# Fitting an antibody to a helix of mixed charge and hydrophobicity

A surface that mixes charged and hydrophobic side chains poses a chemical dilemma. Covering its hydrocarbon releases water, which is favorable, but covering its charges is costly unless they are given polar partners. The target here, a bacterial DNA polymerase beta-like region, presented such a surface along a helix and neighboring loops.

Target sequence: MDKNTVITAIIFFEKCLTDKGINISKIILFGSYANGTPDNESDVDLVIVSNDFDGKNIFERATLTKEAEILTIKKYLIPLDIITFSDKEFESQSINGEIIYDKTKKAA

Starting antibody Fv: VH: QVQLQQWGAGLLKPSETLSLTCAVYGVSDDLYFLYWIRQPPGKGLEWIGEIIYNETTFYNPSLKSRVTISVDTSKNQFSLKLSSVTAADTAVYYCARFAVVRRGGKYTKEDIWGQGTMVTVSS VL: DIQMTQSPSSLSASVGDRVTITCRASQSVYAVLNWYQQKPGKAPKLLIYAAKKLQSGVPSRFSGSGSGTDFTLTISSLQPEDFATYYCQQDFAVPSTFGQGTKLEIK

Backbone model:
Amino acid sequence: MDKNTVITAIIFFEKCLTDKGINISKIILFGSYANGTPDNESDVDLVIVSNDFDGKNIFERATLTKEAEILTIKKYLIPLDIITFSDKEFESQSINGEIIYDKTKKAA
Amino acid sequence: QVQLQQWGAGLLKPSETLSLTCAVYGVSDDLYFLYWIRQPPGKGLEWIGEIIYNETTFYNPSLKSRVTISVDTSKNQFSLKLSSVTAADTAVYYCARFAVVRRGGKYTKEDIWGQGTMVTVSS
Amino acid sequence: DIQMTQSPSSLSASVGDRVTITCRASQSVYAVLNWYQQKPGKAPKLLIYAAKKLQSGVPSRFSGSGSGTDFTLTISSLQPEDFATYYCQQDFAVPSTFGQGTKLEIK
Repeated sequence: MDKNTVITAIIFFEKCLTDKGINISKIILFGSYANGTPDNESDVDLVIVSNDFDGKNIFERATLTKEAEILTIKKYLIPLDIITFSDKEFESQSINGEIIYDKTKKAA
Repeated sequence: QVQLQQWGAGLLKPSETLSLTCAVYGVSDDLYFLYWIRQPPGKGLEWIGEIIYNETTFYNPSLKSRVTISVDTSKNQFSLKLSSVTAADTAVYYCARFAVVRRGGKYTKEDIWGQGTMVTVSS
Repeated sequence: DIQMTQSPSSLSASVGDRVTITCRASQSVYAVLNWYQQKPGKAPKLLIYAAKKLQSGVPSRFSGSGSGTDFTLTISSLQPEDFATYYCQQDFAVPSTFGQGTKLEIK
């Protein structure tokens, strides 16, 4: 699957999340698709940043993203590997990836 | 070999409500999506709508004011209701289940269809 | 709504022929395009999904190609059991929509 199709899928995924009322701060593509080295079995590796994850455990966060993940898989047939951070947790992270969605950049 | 069976009244008068039920047989952990699709005699296929695992529905806007798709999880059944029928609603109605199956890090699709129900709306 | 236009609406071909059926979307559906085979009196059967992925159990003489707006179903060597009507479907946007169908007759 080419990178442009992957980016389109990520944009669809973000829309599914926001349609369910999840306020997304950032979505970051990392791993092989970000590096340009994907193979036939590569997952699409995503970081999702949202204050709606604050105070929630792994199961609670997975519940918040499950419908969006399922709808994206239905449409694009891509394996997603999702890592979630609150905005505060993300401040201490150094993620080597490509920002696909940033809530603050559209304000300019 | 039957995975989906569907039933309901096949002959309606104008203004009545079409009501069809589809039973799902078999056990699966796959991600799946449940559809209603219709086909007027001698014509093409029309997507009516779908329902997913958490009972969220998506409807064809041309039918949205008249259509309801619902699920009864205790019976493994899902249903179609279409109100205020006319002769234009005469068609074979199919229920369908699409599953997304993960094999070796890839997703593949599988489809299973009901046998179809001919619904005739008398003029 | 995204309109799907199939061409031709019907064709006749001989066993062994290479057959192509085209499907054009009124706007991009990326690769979210399925192909179905339907025989008289039967429900449709998925042949191809994601524009070019072959469904399990479908003979390798079937193939799909294309992305965006222009898609092709190819049968490389027509067999007697391929007599059917073929439909494309976009599942990118709501409502999901089908092409008008292509009736393939074996001569």

All structures and affinity changes below came from computer modelling, and none was confirmed by experiment. The prefixes H: and L: mark the antibody's heavy and light chains, each numbered sequentially, and residues without a prefix belong to the target. Each mutant was built from and compared with the reference, the best design up to that point.

## H:Tyr35→Trp + L:Asp91→Met + L:Ala93→Asp

H:Tyr35 in CDR-H1 hydrogen-bonded to Lys74. In CDR-L3, L:Asp91 formed a salt bridge with the same lysine and a backbone hydrogen bond to Lys75, which L:Ala93 only grazed. Predicted affinity was much lower, and the model could not place the mutant reliably. Removing a hydroxyl and a carboxylate may have left Lys74 poorly compensated.

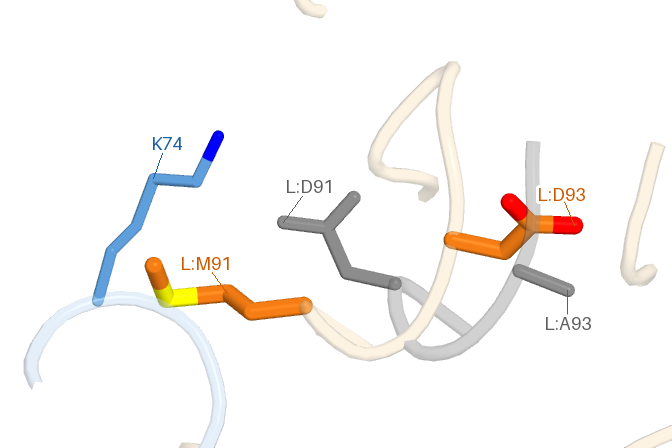
L:Asp91→Met and L:Ala93→Asp are shown near Lys74, with old side chains gray, new ones orange and target residues blue. Throughout, dashed lines are the polar contacts of just the one model drawn; some don't hold up in repeat predictions, and the text doesn't count them.

## H:Ile52→Met + H:Asn54→Ser

Both CDR-H2 residues met Glu67, H:Ile52 through packing and H:Asn54 through a hydrogen bond. This mutant had higher predicted affinity and became the reference. H:Ser54 preserved the hydrogen bond, while H:Met52 reached Ile70 and Leu71 as well as Glu67. The longer, flexible methionine plausibly covered more of the helix, although neither substitution was tested alone.

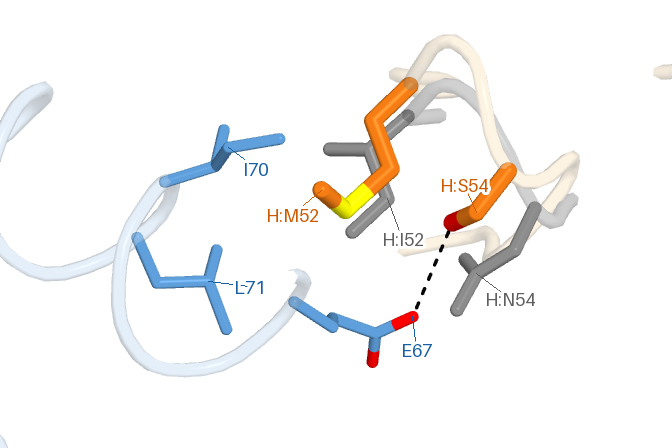
H:Ile52→Met and H:Asn54→Ser are shown with Glu67, Ile70 and Leu71.

## H:Val100→Leu + L:Tyr30→Glu + L:Phe92→Tyr

H:Val100 in CDR-H3 rested against Leu77, and L:Tyr30 in CDR-L1 against Thr8. L:Phe92 lay along Lys75 and made a backbone hydrogen bond to it. Predicted affinity was much higher, and all three substitutions were carried forward.

H:Leu100 now contacted Ile73 and Lys74, L:Glu30 hydrogen-bonded to Tyr76, and L:Tyr92 kept its predecessor's interactions. H:Phe33 gained contact with Leu71, and new backbone-to-backbone hydrogen bonds joined H:Gly105 to Asn40 and H:Tyr107 to Leu77. A better-seated CDR-H3 may have outweighed the loss of the H:Lys109 contact with Leu77 and the L:Asp91 bond to Lys75.

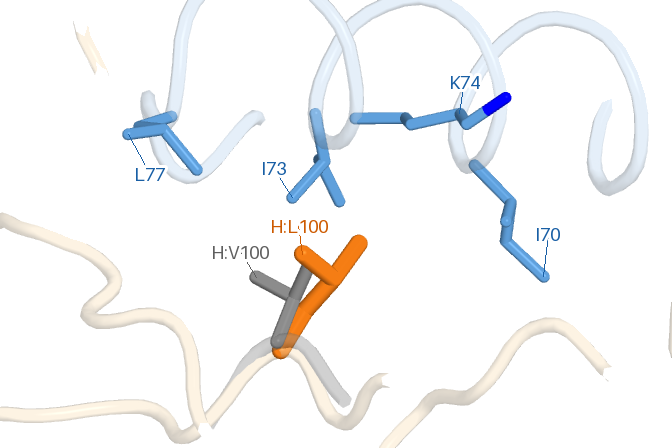
H:Val100→Leu is shown with Ile70, Ile73, Lys74 and Leu77.

## H:Tyr53→Phe + H:Phe58→Thr

In CDR-H2, H:Tyr53 covered Lys66 and Ile70, and H:Phe58 covered Leu71. The pair gave lower predicted affinity. H:Phe53 retained its packing, but H:Thr58 made no lasting contact, and both the H:Phe33 contact with Leu71 and the H:Ser54 bond to Glu67 disappeared. Threonine was probably too short to replace the ring.

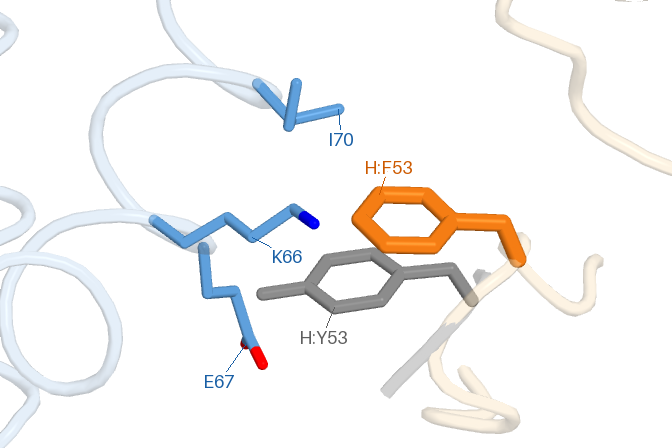
H:Tyr53→Phe is shown with Lys66, Glu67 and Ile70.

## H:Leu31→Lys + H:Tyr53→Phe + H:Lys106→Met

H:Leu31 in CDR-H1 sat against Ile70 and Ile73, H:Tyr53 spanned Lys66 and Ile70, and H:Lys106 in CDR-H3 skimmed Leu77 and Pro79. Predicted affinity fell steeply. H:Lys31 left the interface, H:Phe53 kept only Ile70, and H:Phe33 lost Ile70 and Leu71. New contacts, including those of H:Met106 with Met1 and Leu77, did not compensate. A charged amine likely suited the isoleucine patch poorly.

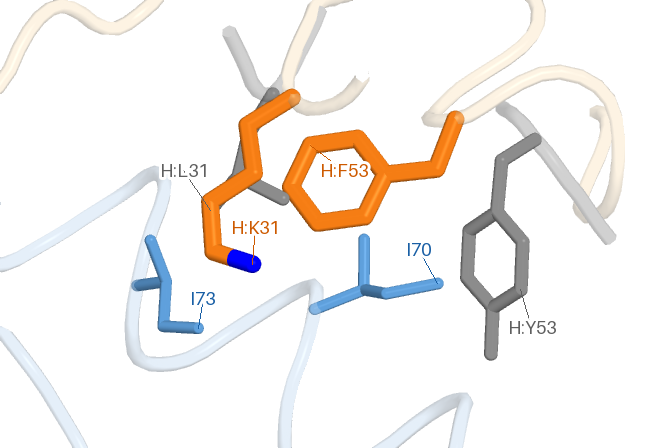
H:Tyr53→Phe and H:Leu31→Lys are shown with Ile70 and Ile73, the old binder overlaid on the new pose.

## H:Ala99→Asp + H:Lys109→Arg + L:Ala93→Asp

Neither alanine touched the target consistently, and H:Lys109 in CDR-H3 only brushed Lys74. Predicted affinity was essentially unchanged, so the reference was retained. None of the new side chains engaged the target. Elsewhere, H:Asp30 gained a salt bridge to Lys66 and H:Phe98 met Lys74, perhaps offsetting the lost H:Tyr35 hydrogen bond. The tolerance of L:Asp93 here suggested that the other substitutions had caused the first mutant's decline.

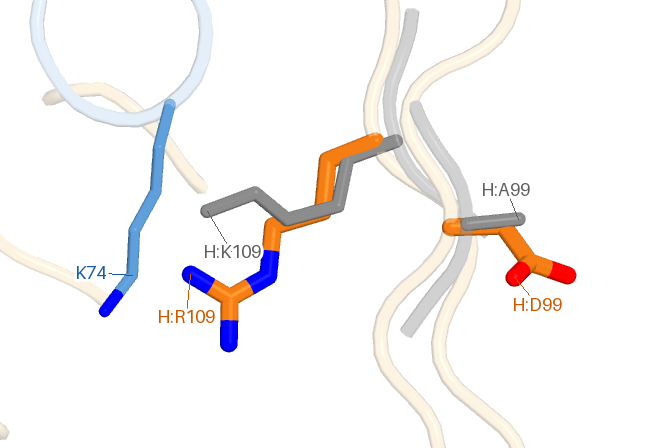
H:Lys109→Arg and H:Ala99→Asp are shown near Lys74.

## H:Leu100→Ile + L:Tyr49→Pro + L:Tyr92→Leu

H:Leu100 contacted Ile73 and Lys74, the framework residue L:Tyr49 contacted Leu77, and L:Tyr92 held Lys75. The mutant's predicted affinity was far lower. H:Ile100 and L:Pro49 kept the same partners, but L:Leu92 lost its hydrogen bond and most of its packing. The CDR-H3 backbone bonds to Asn40 and Leu77 also vanished. Altered branching or the framework proline may have disturbed the loop's seating.

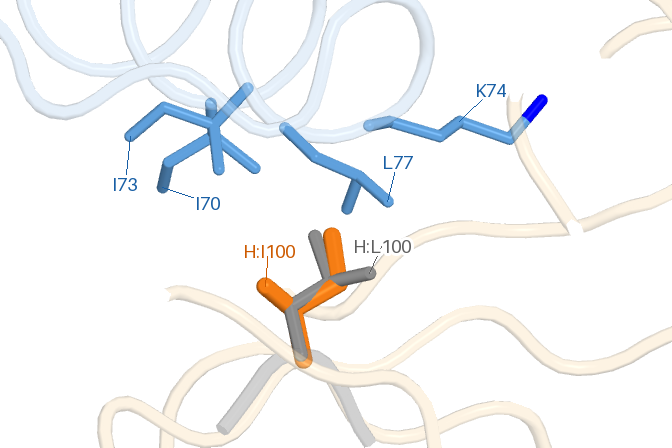
H:Leu100→Ile is shown with Ile70, Ile73, Lys74 and Leu77.

## H:Leu31→Lys + H:Phe98→Leu + H:Ala99→Asp

H:Leu31 covered Ile70 and Ile73, whereas the two CDR-H3 residues had no regular target partner. A large drop in predicted affinity followed. The antibody shifted, leaving H:Lys31 just grazing Ile70 and H:Asp99 just grazing Lys74, while H:Tyr53 lost Lys66 and Ile70. The lysine was again a likely cause, though H:Phe98 may have supported the loop from within.

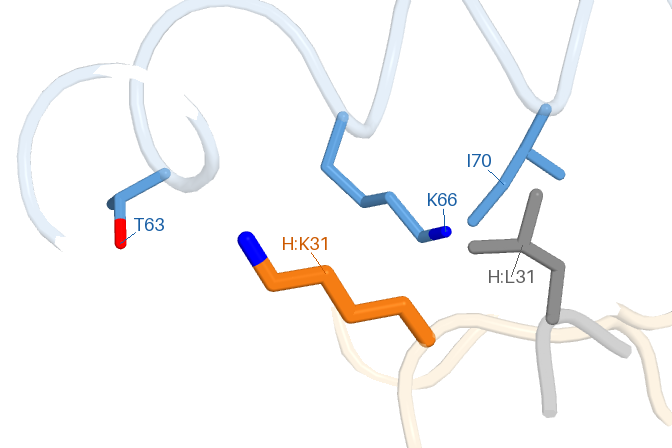
H:Leu31→Lys is shown with Thr63, Lys66 and Ile70, the old binder overlaid on the new pose.

## H:Leu100→Tyr + H:Arg102→Tyr + H:Tyr107→Asn

In CDR-H3, H:Leu100 lay against Ile73 and Lys74, and H:Arg102 paired with Asp43 while touching Pro79. H:Tyr107 spread across Ile73, Leu77, Ile78 and Pro79. Predicted affinity was much lower, with no dependable binding arrangement. Losing a salt bridge and a broad aromatic surface while adding bulk at H:100 probably disrupted the loop's fit.

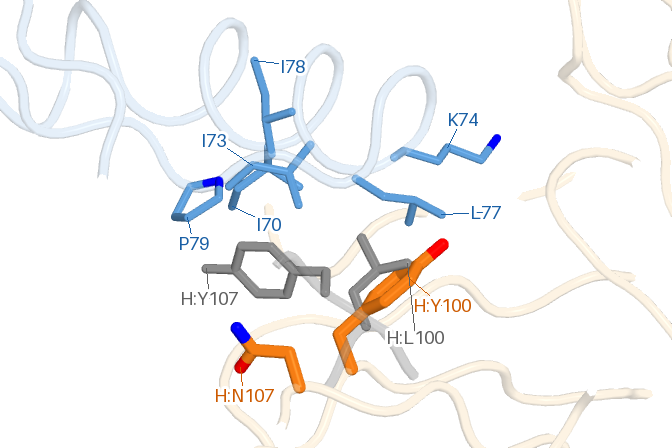
H:Tyr107→Asn and H:Leu100→Tyr are overlaid on the reference pose beside Ile73, Lys74, Leu77, Ile78 and Pro79.

## H:Phe58→Val + H:Lys106→Gln + L:Asp91→Asn

H:Phe58 covered Leu71, H:Lys106 lightly touched Leu77 and Pro79, and L:Asp91 paired with Lys74. These substitutions left predicted affinity far lower. H:Gln106 remained peripheral, but H:Val58 fell out of contact, and H:Phe33 and H:Ser54 lost the same interactions as with threonine at H:58. Neutral L:Asn91 could not form the salt bridge, which likely compounded the packing loss.

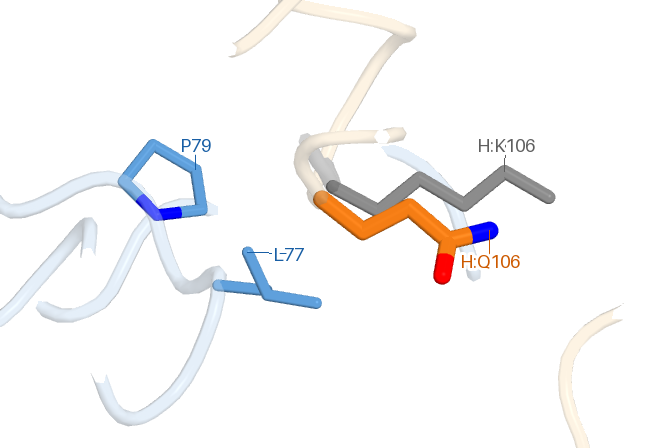
H:Lys106→Gln is shown with Leu77 and Pro79.

## H:Leu31→Lys + H:Phe58→Val + L:Lys53→Ser

H:Leu31 and H:Phe58 together covered Ile70, Leu71 and Ile73, while L:Lys53 in CDR-L2 brushed Leu77. Again, predicted affinity was much lower. The antibody moved, H:Lys31 ended up against Pro79, and neither H:Val58 nor L:Ser53 held a contact. Stripping hydrophobic cover from both sides of the helix was the likeliest explanation.

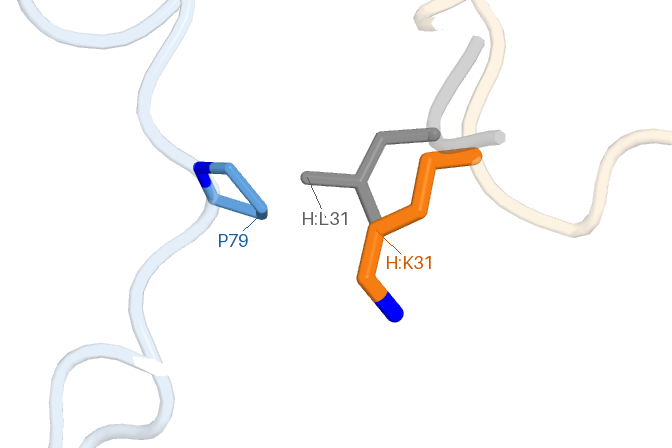
H:Leu31→Lys is shown with Pro79, the old binder overlaid on the new pose.

## H:Leu100→Gln + H:Tyr107→Leu

The original residues shared Ile73, with H:Leu100 also meeting Lys74 and H:Tyr107 extending over Leu77, Ile78 and Pro79. Predicted affinity declined sharply. H:Gln100 kept only Ile73, and H:Leu107 only Ile73 and Leu77. H:Arg102 also lost Pro79, and H:Gly105 its bond to Asn40, suggesting that the loop had loosened.

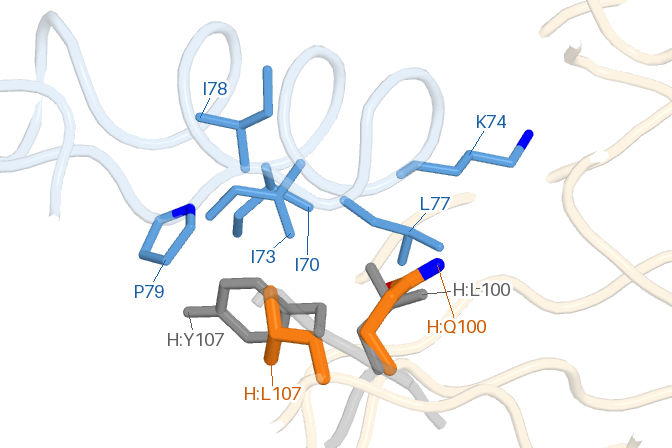
H:Tyr107→Leu and H:Leu100→Gln are shown with Ile73, Lys74, Leu77, Ile78 and Pro79.

## H:Phe33→Asp + H:Met52→Phe + H:Tyr107→Lys

H:Phe33 in CDR-H1 contacted Ile70, Leu71 and Lys74, beside H:Met52 on Glu67, Ile70 and Leu71. H:Tyr107 covered Ile73 and Leu77 through Pro79. The result was much lower predicted affinity and no trustworthy model of the complex. Replacing aromatic rings with charges on two hydrophobic patches was probably too costly, and the effect of H:Phe52 could not be separated.

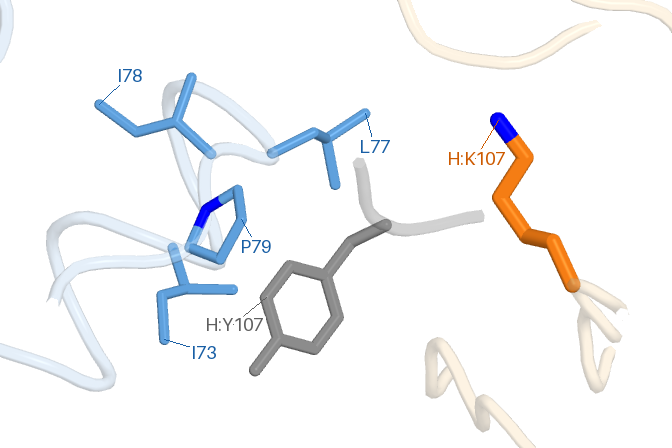
H:Tyr107→Lys is overlaid on the reference pose beside Ile73, Leu77, Ile78 and Pro79.

## H:Glu50→Tyr + H:Ser54→Lys

In CDR-H2, H:Glu50 formed a salt bridge with Lys74 and H:Ser54 hydrogen-bonded to Glu67. Predicted affinity dropped a long way. In a shifted complex, H:Tyr50 only skimmed Ile70 and Lys74, and H:Tyr35 lost its hydrogen bond. H:Lys54 did not engage Glu67 despite their opposite charges. A new salt bridge from L:Glu30 to Lys15 apparently could not repay the disruption around Lys74.

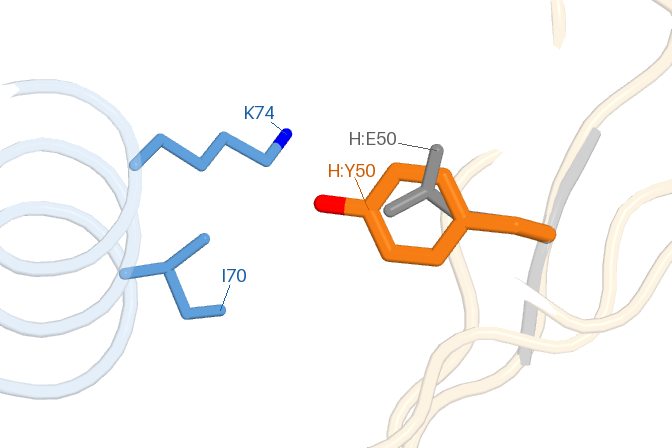
H:Glu50→Tyr is shown with Ile70 and Lys74, the old binder overlaid on the new pose.

## H:Leu34→Asp + H:Arg103→Glu + H:Lys106→Arg

H:Leu34 in CDR-H1 and H:Arg103 in CDR-H3 made no persistent target contact, and H:Lys106 merely brushed Leu77 and Pro79. Predicted affinity was higher, making this mutant the reference. H:Asp34 and H:Glu103 stayed out of contact and H:Arg106 remained marginal, so the contacts did not explain the gain. A more negative antibody might have suited the lysine-rich helix, but that remained conjecture.

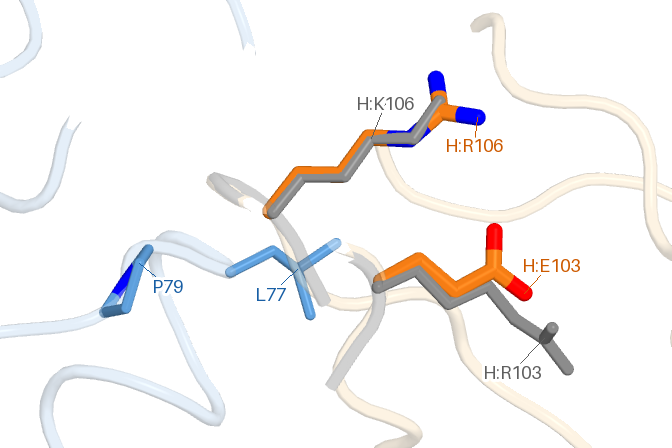
H:Lys106→Arg and H:Arg103→Glu are shown with Leu77 and Pro79.

## H:Leu31→Lys + H:Tyr53→Phe + H:Lys109→Arg

H:Leu31 touched Ile70 and Ile73, H:Tyr53 touched Lys66 and Ile70, and H:Lys109 grazed Lys74. The combination had lower predicted affinity. H:Phe53 kept both partners and H:Arg109 had none, while H:Lys31 retained Ile70 but lost Ile73. Reduced cover of the isoleucines fitted every mutant carrying this lysine, although a cost from removing the H:Tyr53 hydroxyl could not be excluded.

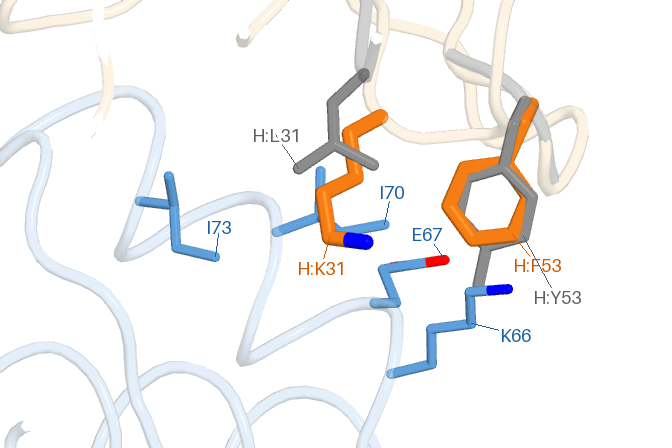
H:Tyr53→Phe and H:Leu31→Lys are shown with Lys66, Glu67, Ile70 and Ile73.

## H:Leu100→Glu + H:Tyr107→Leu

H:Leu100 lay against Ile73 and Lys74, and H:Tyr107 covered Ile73, Leu77, Ile78 and Pro79, with a backbone hydrogen bond to Leu77. Predicted affinity was lower. Both replacements kept their packing partners, but the backbone bonds to Leu77 and Asn40 were lost, and H:Glu100 formed no salt bridge with Lys74. Touching the same residues apparently did not guarantee the same loop fit.

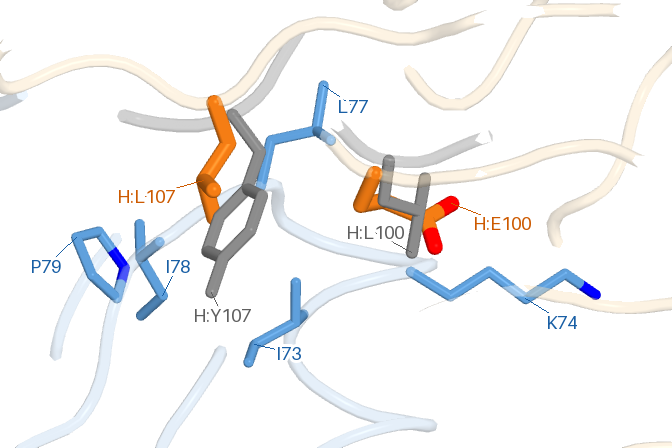
H:Tyr107→Leu and H:Leu100→Glu are shown with Ile73, Lys74, Leu77, Ile78 and Pro79.

## The resulting design

The best design combined H:Leu34→Asp + H:Ile52→Met + H:Asn54→Ser + H:Val100→Leu + H:Arg103→Glu + H:Lys106→Arg + L:Tyr30→Glu + L:Phe92→Tyr. Its interface was modelled with confidence, and its predicted affinity was much higher than that of the starting antibody.

Final sequence: VH: QVQLQQWGAGLLKPSETLSLTCAVYGVSDDLYFDYWIRQPPGKGLEWIGEIMYSETTFYNPSLKSRVTISVDTSKNQFSLKLSSVTAADTAVYYCARFALVREGGRYTKEDIWGQGTMVTVSS VL: DIQMTQSPSSLSASVGDRVTITCRASQSVEAVLNWYQQKPGKAPKLLIYAAKKLQSGVPSRFSGSGSGTDFTLTISSLQPEDFATYYCQQDYAVPSTFGQGTKLEIK

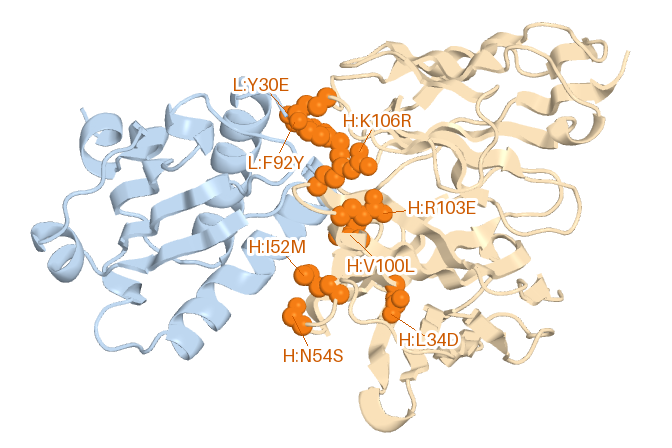
The final complex is shown with the target pale blue, the binder pale orange and side chains that differ from the start as orange spheres.

## What the predictions favored at this site

Because substitutions came in groups, these preferences were inferred from patterns across mutants. The predictions favored hydrophobic cover over Ile70, Leu71 and Ile73, supplied by leucine at H:31 and H:100, flexible methionine at H:52, and aromatic rings at H:33, H:53 and H:58. Lys74 was best served by carboxylates at H:50 and L:91, with H:Tyr35 alongside, and Glu67 by small hydroxyl side chains at H:54 and H:56.

Beyond the helix, the favored arrangement placed tyrosine at H:107 across Leu77, Ile78 and Pro79, arginine at H:102 against Asp43, and the CDR-H3 backbone in hydrogen bonds with Asn40 and Leu77. The light chain completed the interface with L:Glu30 at Tyr76, L:Tyr92 at Lys75 and L:Tyr49 at Leu77.

The predictions argued against putting charges on the hydrophobic patches, shrinking the rings at H:58 or H:107, and removing either acidic partner of Lys74. Added charge was best tolerated where it paired with a polar target group or stayed outside the contact surface.